Substitutions in a nanobody directed at a bacterial translation initiation inhibitor

The surface that the nanobody covers on this bacterial translation initiation inhibitor is helical, and combines several arginines and a glutamate with nonpolar side chains. The effects reported here, structures and outcomes alike, come from computational prediction and may differ from real binding.

Target sequence: MVVAGTTGSGDDIAAQTRDALRRIEIALGQAGATLADVVRTRIYVTDISRWREVGEVHAQAFGKIRPVTSMVEVTALIAPGLLVEIEADAYVGSAVADRNSGAGPKDPSPAGG

Starting nanobody sequence: QVQLVESGGGLVQPGGSLRLSCAASGINIRVSDVGWYRQAPGKQRELVARSYLSWDIEYADSVKGRFTISRDNDKSTVYLQMNSLKPEDTAVYYCNIEQRSAYSDSSSDSWGQGTQVTVSS

In silico complex, binder last:
């Protein structure tokens, strides 16, 4: 399952990253998947020097899931004011594989509430 | 038809704990932002805790470290664990669920009727 390139609303790159990741999560959920099913993200930014701001938000969402991730600088995104765009690849059933590989320092608390 | 039913409120001594629950029907909380707000007599309703989908969590400064929002998407239930309660936490607590679109800025809000929390010495 592939989530197409997603941008988000926001005044700065961190806010746009938060909103893009939330839209990705909604799209996954509507398709019966969760963030835990994501195996890869690709991040396109207009200013790679701000990678930390993007990476910190990405880690809040994916720090326990740890999809393979790349981030590259592009000259522009489709519309003025866009600073970041994110693609996600999800594999339904990867949560079973993630559980099998989760012998390390996974969150000891149950997932969700 | 969306229905939100809060429970778990009551009278508790300072330093005590309560766990609020919000049972949601008619809505998919998995793709929703969920939150708790409170309103004390004579005051405006204020944010207590909000979970933006599964990972992005915000707390009011006055409750950080004492309150924890959580959810069980399979049971369609939102929780607020309240520890180290103070008289200042006395209020009616409201559950809020906001369903957002992945493709636009549109959203819809639903609110519960509220549950009373009273912290008295």
């Amino acid at each position: 399952m592939v989530v197409a390139g997603t941008t988000g609303s926001g005044d700065d790159i961190a806010a746009q990253t938060r909103d893009a990741l939330r839209r990705i999560e909604i799209a996954l959920g509507q398709a019966g998947a969760t963030l835990a099913d994501v195996v890869r993200t690709r991040i396109y930014v207009t200013d790679i020097s701000r990678w930390r701001e993007v990476g910190e938000v990405h880690a809040q969402a994916f720090g326990k899931i740890r999809p393979v991730t790349s981030m590259v600088e592009v000259t522009a995104l489709i519309a003025p004011g866009l600073l970041v765009e994110i693609e996600a690849d999800a594999y339904v059933g990867s949560a079973v594989a993630d559980r099998n590989s989760g012998a390390g320092p996974k969150d000891p608390s149950p997932a969700g509430g | 038809q969306v229905q939100l039913v809060e429970s778990g409120g009551g009278l508790v001594q300072p330093g005590g704990s309560l766990r609020l629950s919000c049972a949601a029907s008619g809505i998919n909380i998995r793709v929703s932002d969920v939150g708790w707000y409170r309103q004390a007599p004579g005051k405006q309703r204020e944010l207590v805790a909000r979970s933006y989908l599964s990972w992005d969590i915000e707390y009011a400064d006055s409750v950080k470290g004492r309150f924890t929002i959580s959810r069980d998407n399979d049971k369609s239930t939102v929780y607020l664990q309240m520890n180290s309660l103070k008289p200042e936490d006395t209020a009616v607590y409201y559950c809020n669920i906001e369903q957002r679109s992945a493709y636009s800025d549109s959203s819809s809000d639903s609110w519960g009727q509220g549950t009373q929390v009273t912290v008295s010495s």

Numbering is sequential along each chain and follows no antibody scheme. At the start, the binder's CDR1 meets target I26 and G29, while CDR3 reaches target R23, I26 and A27. CDR2 lies over target R18, R22 and E25, with its W55 among target R18, L21, L35, V57, Q60 and A61. Each step alters the template, the best design so far, and is compared with it.

The first step is V31->N in CDR1, where the valine rests against target I26 and G29. The variant is predicted to bind more weakly. Asparagine only grazes G29 and loses I26, which suggests that a polar amide is a poor match for this nonpolar patch.

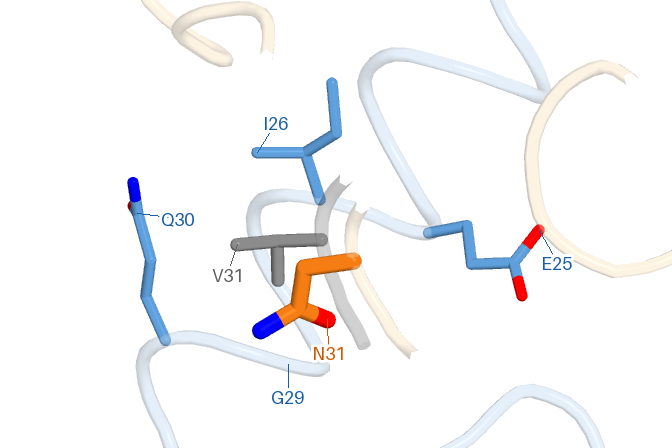
V31->N near target E25, I26, G29 and Q30, with the old side chain in gray, the new one in orange and target residues in blue. Here and below, any dashes link polar atoms that lie close in one sampled model; the text follows the consensus of the predictions, so the two can differ.

Y52->L replaces a CDR2 tyrosine that lies against target R22. This is predicted to be strongly deleterious, and the complex has no reliable pose. An aromatic ring offers arginine a flat, electron-rich face, which leucine probably cannot replace.

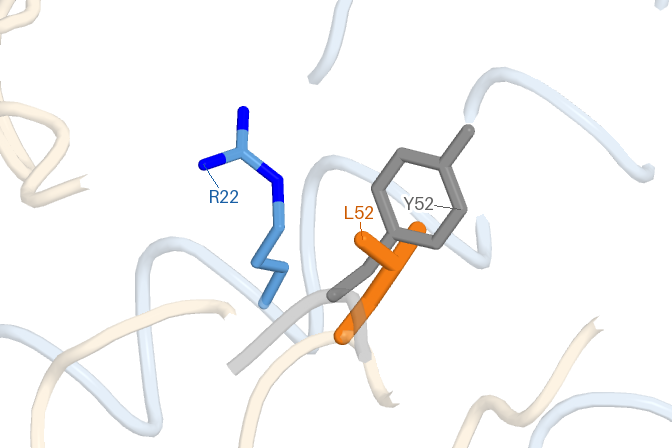
Y52->L beside target R22.

The neighboring leucine, in contact with target R22, E25 and I26, is changed by L53->Y. Binding is predicted to be much weaker. With no dependable pose the new contacts are unknown, but the ring may be too large for the space against the helix.

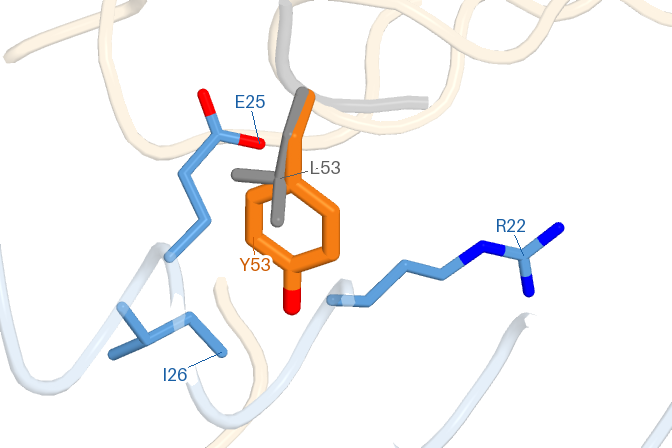
L53->Y with target R22, E25 and I26.

In CDR3, R100->Y replaces an arginine that sits close to the like charge of target R22. The substitution is predicted to be beneficial and enters the template. The tyrosine hydrogen bonds to R22, lies against R22 and I26, and makes a backbone hydrogen bond with target Q30. The pose shifts: binder D33 gains a salt bridge with R22, binder Y52 and D56 lose their contacts with it, and binder A102 loses its backbone hydrogen bond with target R23. Relief of repulsion and new packing on I26 probably outweigh the losses.

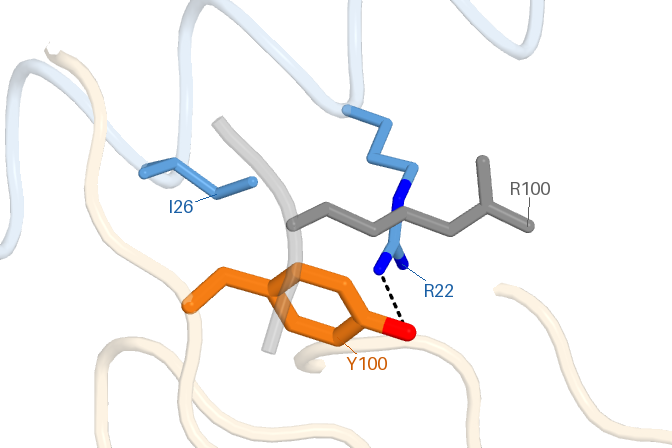
R100->Y with target R22 and I26.

The next step is D33->E + Y100->R. The aspartate forms the salt bridge with target R22, and the tyrosine contacts target R22, I26 and Q30. Together the substitutions are predicted to be neutral, so the template stands. In a shifted pose, E33 only brushes R22 and I26, while R100 pairs with target D19 but lies near the like charge of target R23. Binder Y52 and D56 regain R22, and D56 also rests against target R18, whereas binder V31 loses I26 and L53 loses R22. Gains and losses appear to cancel, so the cost of arginine at position 100 seems to depend on its surroundings.

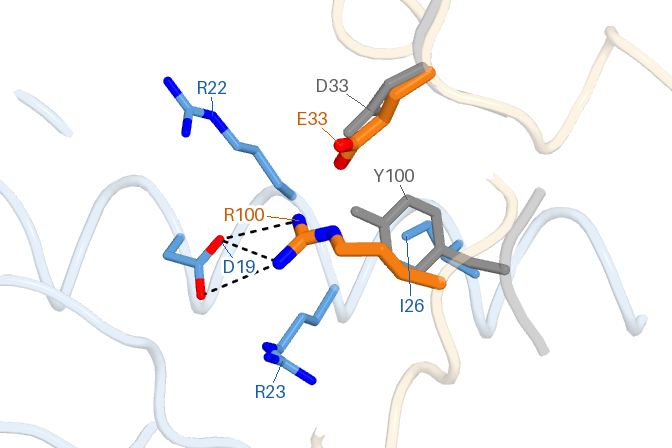
D33->E + Y100->R with target D19, R22, R23 and I26, the old binder laid onto the new pose.

D33->W + Y100->F changes the same two residues, the aspartate paired with target R22 and the tyrosine touching target R22, I26 and Q30. This variant is predicted to bind more tightly and becomes the template. W33 spreads across target R22, R23 and I26, and F100 keeps the I26 contact and the backbone hydrogen bond with Q30. As the pose shifts, binder Y52 returns to R22, and D56 both pairs with R22 and settles against target R18. Binder V31 leaves I26, L53 leaves R22, and D105 loses its salt bridge with R23. The two rings plausibly cover I26 and the arginine stems while leaving the charge of R22 to D56, although neither substitution can be credited alone.

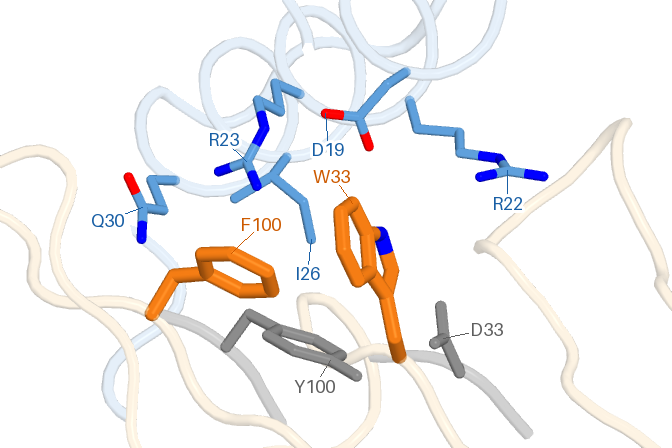
D33->W + Y100->F with target D19, R22, R23, I26 and Q30.

S32->D alters a CDR1 serine that has only marginal contact with target I26. The change is computed to be highly unfavorable and yields no trustworthy pose. So slight a contact does not explain the loss, though a charge next to I26 or a disturbed loop could contribute.

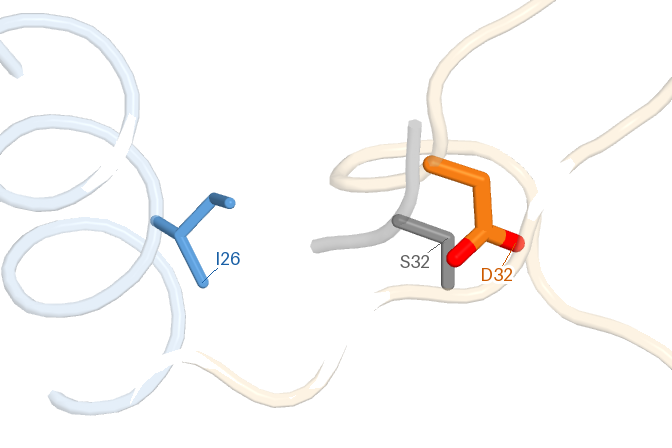
S32->D beside target I26.

V31->I lengthens the valine, which now lies against target G29 and Q30. The predicted effect is neutral, and valine is retained. Isoleucine keeps G29 but not Q30. Taken with the asparagine result, this suggests that the position suits a nonpolar side chain but gains nothing from extra length.

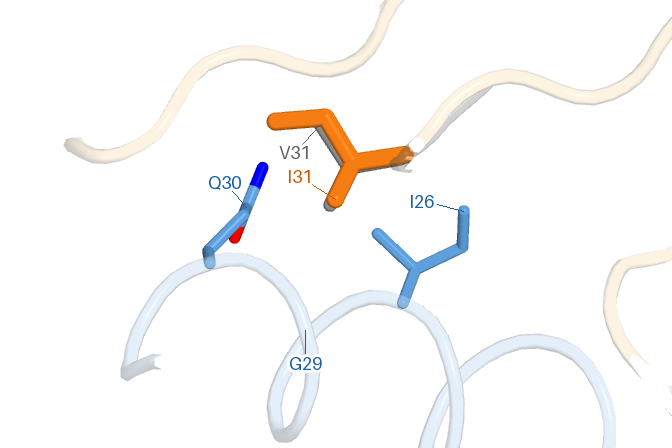
V31->I with target I26, G29 and Q30.

In CDR2, D56->L replaces the aspartate that rests against target R18 and forms salt bridges with R18 and R22. The variant is predicted to bind far more weakly and cannot be placed with confidence. A likely reason is that leucine leaves both arginines without this charged partner.

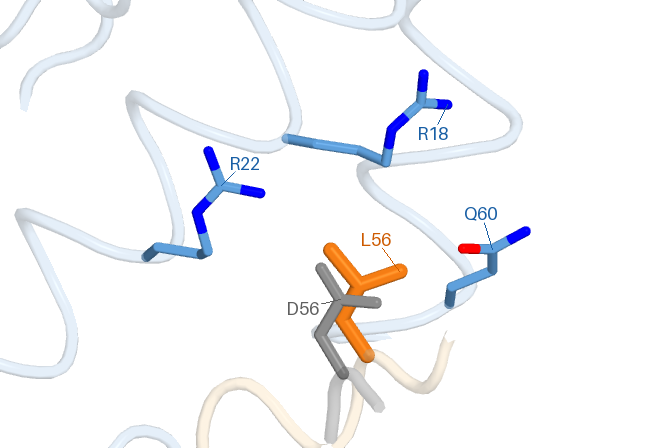
D56->L with target R18, R22 and Q60.

S54->K + E58->K introduces two lysines. Binder S54 hydrogen bonds to target E25 through side chain and backbone, and binder E58 just reaches target R22. The pair is predicted to be severely deleterious, with no credible pose. Loss of the serine hydroxyl and added positive charge near an arginine-rich surface are both plausible causes, which this step cannot separate.

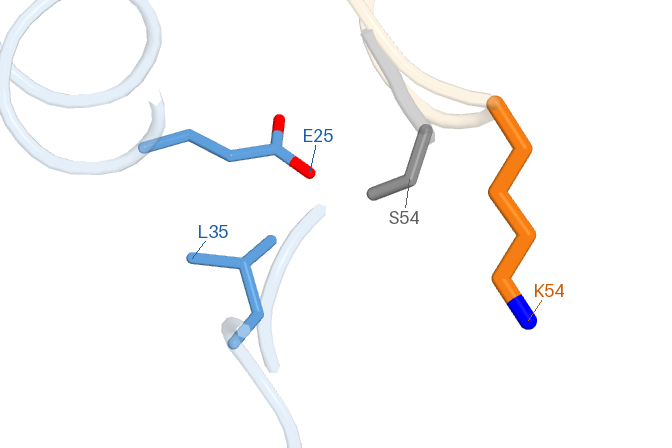
S54->K with target E25 and L35, the variant laid onto the earlier design's pose.

L53->Y is now tested in the template carrying W33 and F100, where the leucine touches target E25 and I26. The outcome is computed to be very unfavorable, and the pose is again uncertain. The same result in two backgrounds points to a local problem, most likely crowding.

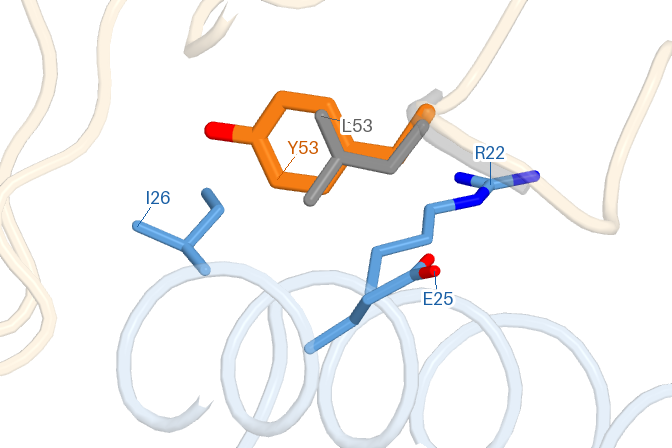
L53->Y with target R22, E25 and I26.

S54->D changes only the serine that hydrogen bonds to target E25. Much weaker binding is predicted, and no reliable complex emerges. Aspartate would face the glutamate with a like charge and no hydroxyl to donate. Since the lysine-bearing variant also fares badly, the site may need a small, neutral donor.

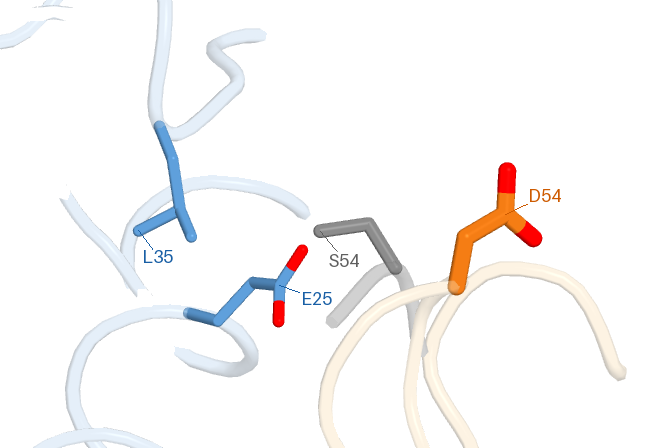
S54->D with target E25 and L35, the variant laid onto the earlier design's pose.

L53->G removes the side chain that lies against target E25 and I26. This substitution is predicted to be beneficial and is carried forward. Glycine makes only faint contact with E25, so added contacts do not explain the gain. It may relieve crowding or let the loop bend more easily around binder S54 and W55, which would also fit the results with tyrosine.

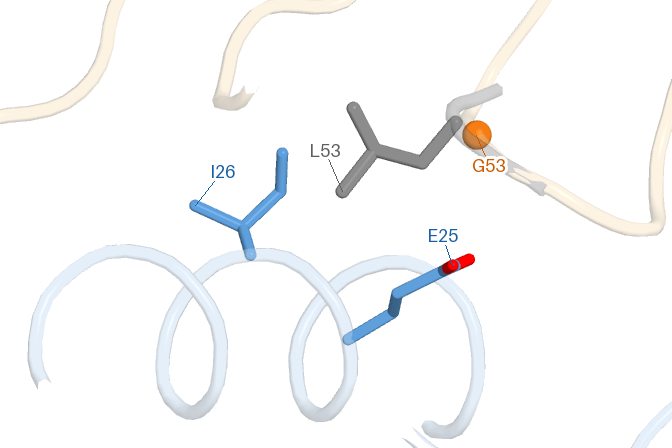
L53->G with target E25 and I26.

D56->Q puts a neutral amide in place of the aspartate paired with target R18 and R22. It is predicted to be strongly deleterious, leaving the pose undetermined. Glutamine can hydrogen bond, but this apparently does not make up for the salt bridges.

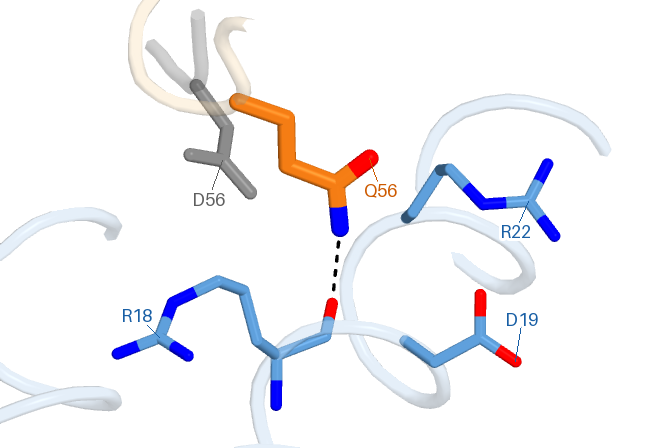
D56->Q with target R18, D19 and R22.

D56->S exchanges the same partner of target R18 and R22 for a short hydroxyl side chain. The variant is predicted to bind much more weakly and has no convincing pose. Serine is unlikely to crowd the site, so the missing carboxylate is the more probable cause.

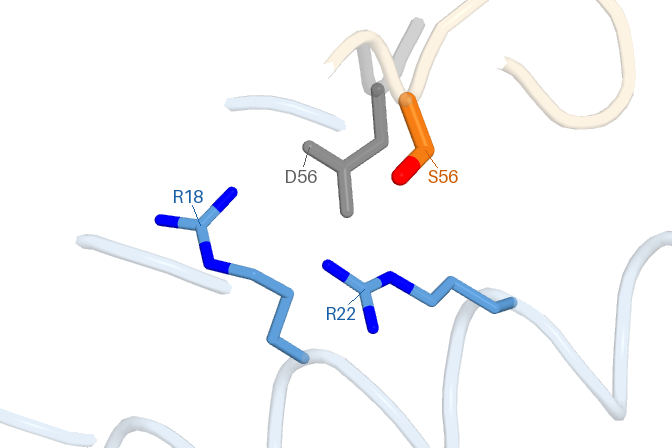
D56->S with target R18 and R22, the variant laid onto the earlier design's pose.

W33->E replaces the tryptophan that covers target R22, R23 and I26. The result is computed to be highly unfavorable, without a dependable pose. Glutamate could in principle pair with either arginine, but it gives up the broad surface of the ring. Its presence in an earlier neutral variant, alongside R100, suggests that the reliance on tryptophan belongs to the present arrangement of the loops.

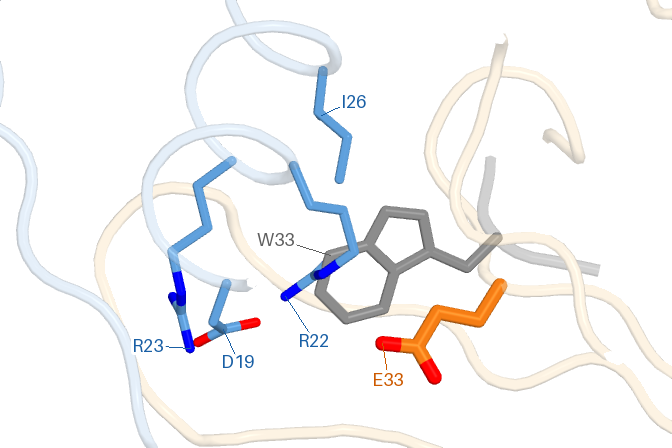
W33->E with target D19, R22, R23 and I26.

D56->E extends the aspartate that bridges target R18 and R22 by one methylene group. Far weaker binding is predicted, and the model settles on no reliable pose. Because the charge is preserved, the site appears to depend on where the carboxylate sits as well as on its presence.

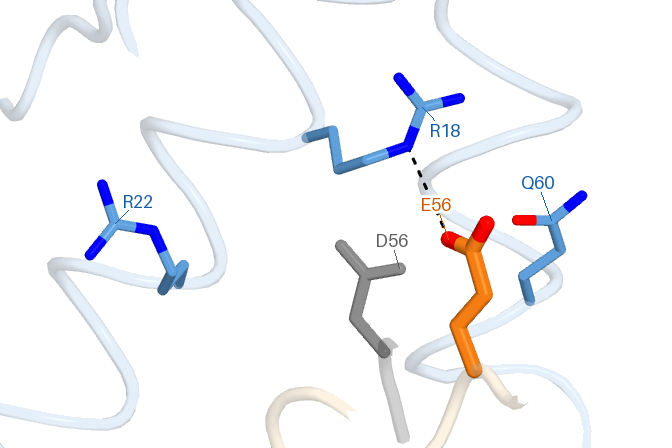
D56->E with target R18, R22 and Q60.

The best design overall carries D33->W + L53->G + R100->F relative to the start. It is predicted to bind much more tightly than the starting nanobody, and its interface is modelled with confidence.

Final nanobody sequence: QVQLVESGGGLVQPGGSLRLSCAASGINIRVSWVGWYRQAPGKQRELVARSYGSWDIEYADSVKGRFTISRDNDKSTVYLQMNSLKPEDTAVYYCNIEQFSAYSDSSSDSWGQGTQVTVSS

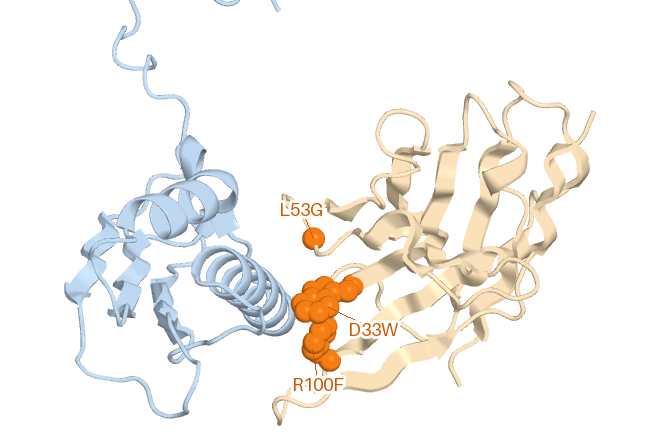
The whole final complex, with the target in pale blue, the binder in pale orange and the side chains that differ from the start as orange spheres.

For this target, the predictions favor a closely matched CDR2 flanked by aromatic cover. Binder position 56 calls for aspartate to pair with target R18 and R22, and leucine, glutamine, serine and even glutamate are all strongly disfavored. Position 54 suits serine, hydrogen bonded to target E25, and position 52 suits tyrosine against target R22. Binder W55 contacts target R18, L21, L35, V57, Q60 and A61 and hydrogen bonds to E25, although its importance is not tested by substitution. At position 53, glycine is preferred to leucine.

Outside CDR2, the predictions favor tryptophan at binder position 33 over target R22, R23 and I26, together with phenylalanine at 100 against I26. A modest nonpolar residue at 31 suits the patch around target G29. They argue against a bulky ring at 53, leucine at 52, asparagine at 31, and lysines at 54 and 58 together. They also argue against adding acids simply because the target displays arginines, since in the templates tested a new carboxylate at 32 or 54, or in place of W33, is predicted to weaken binding sharply.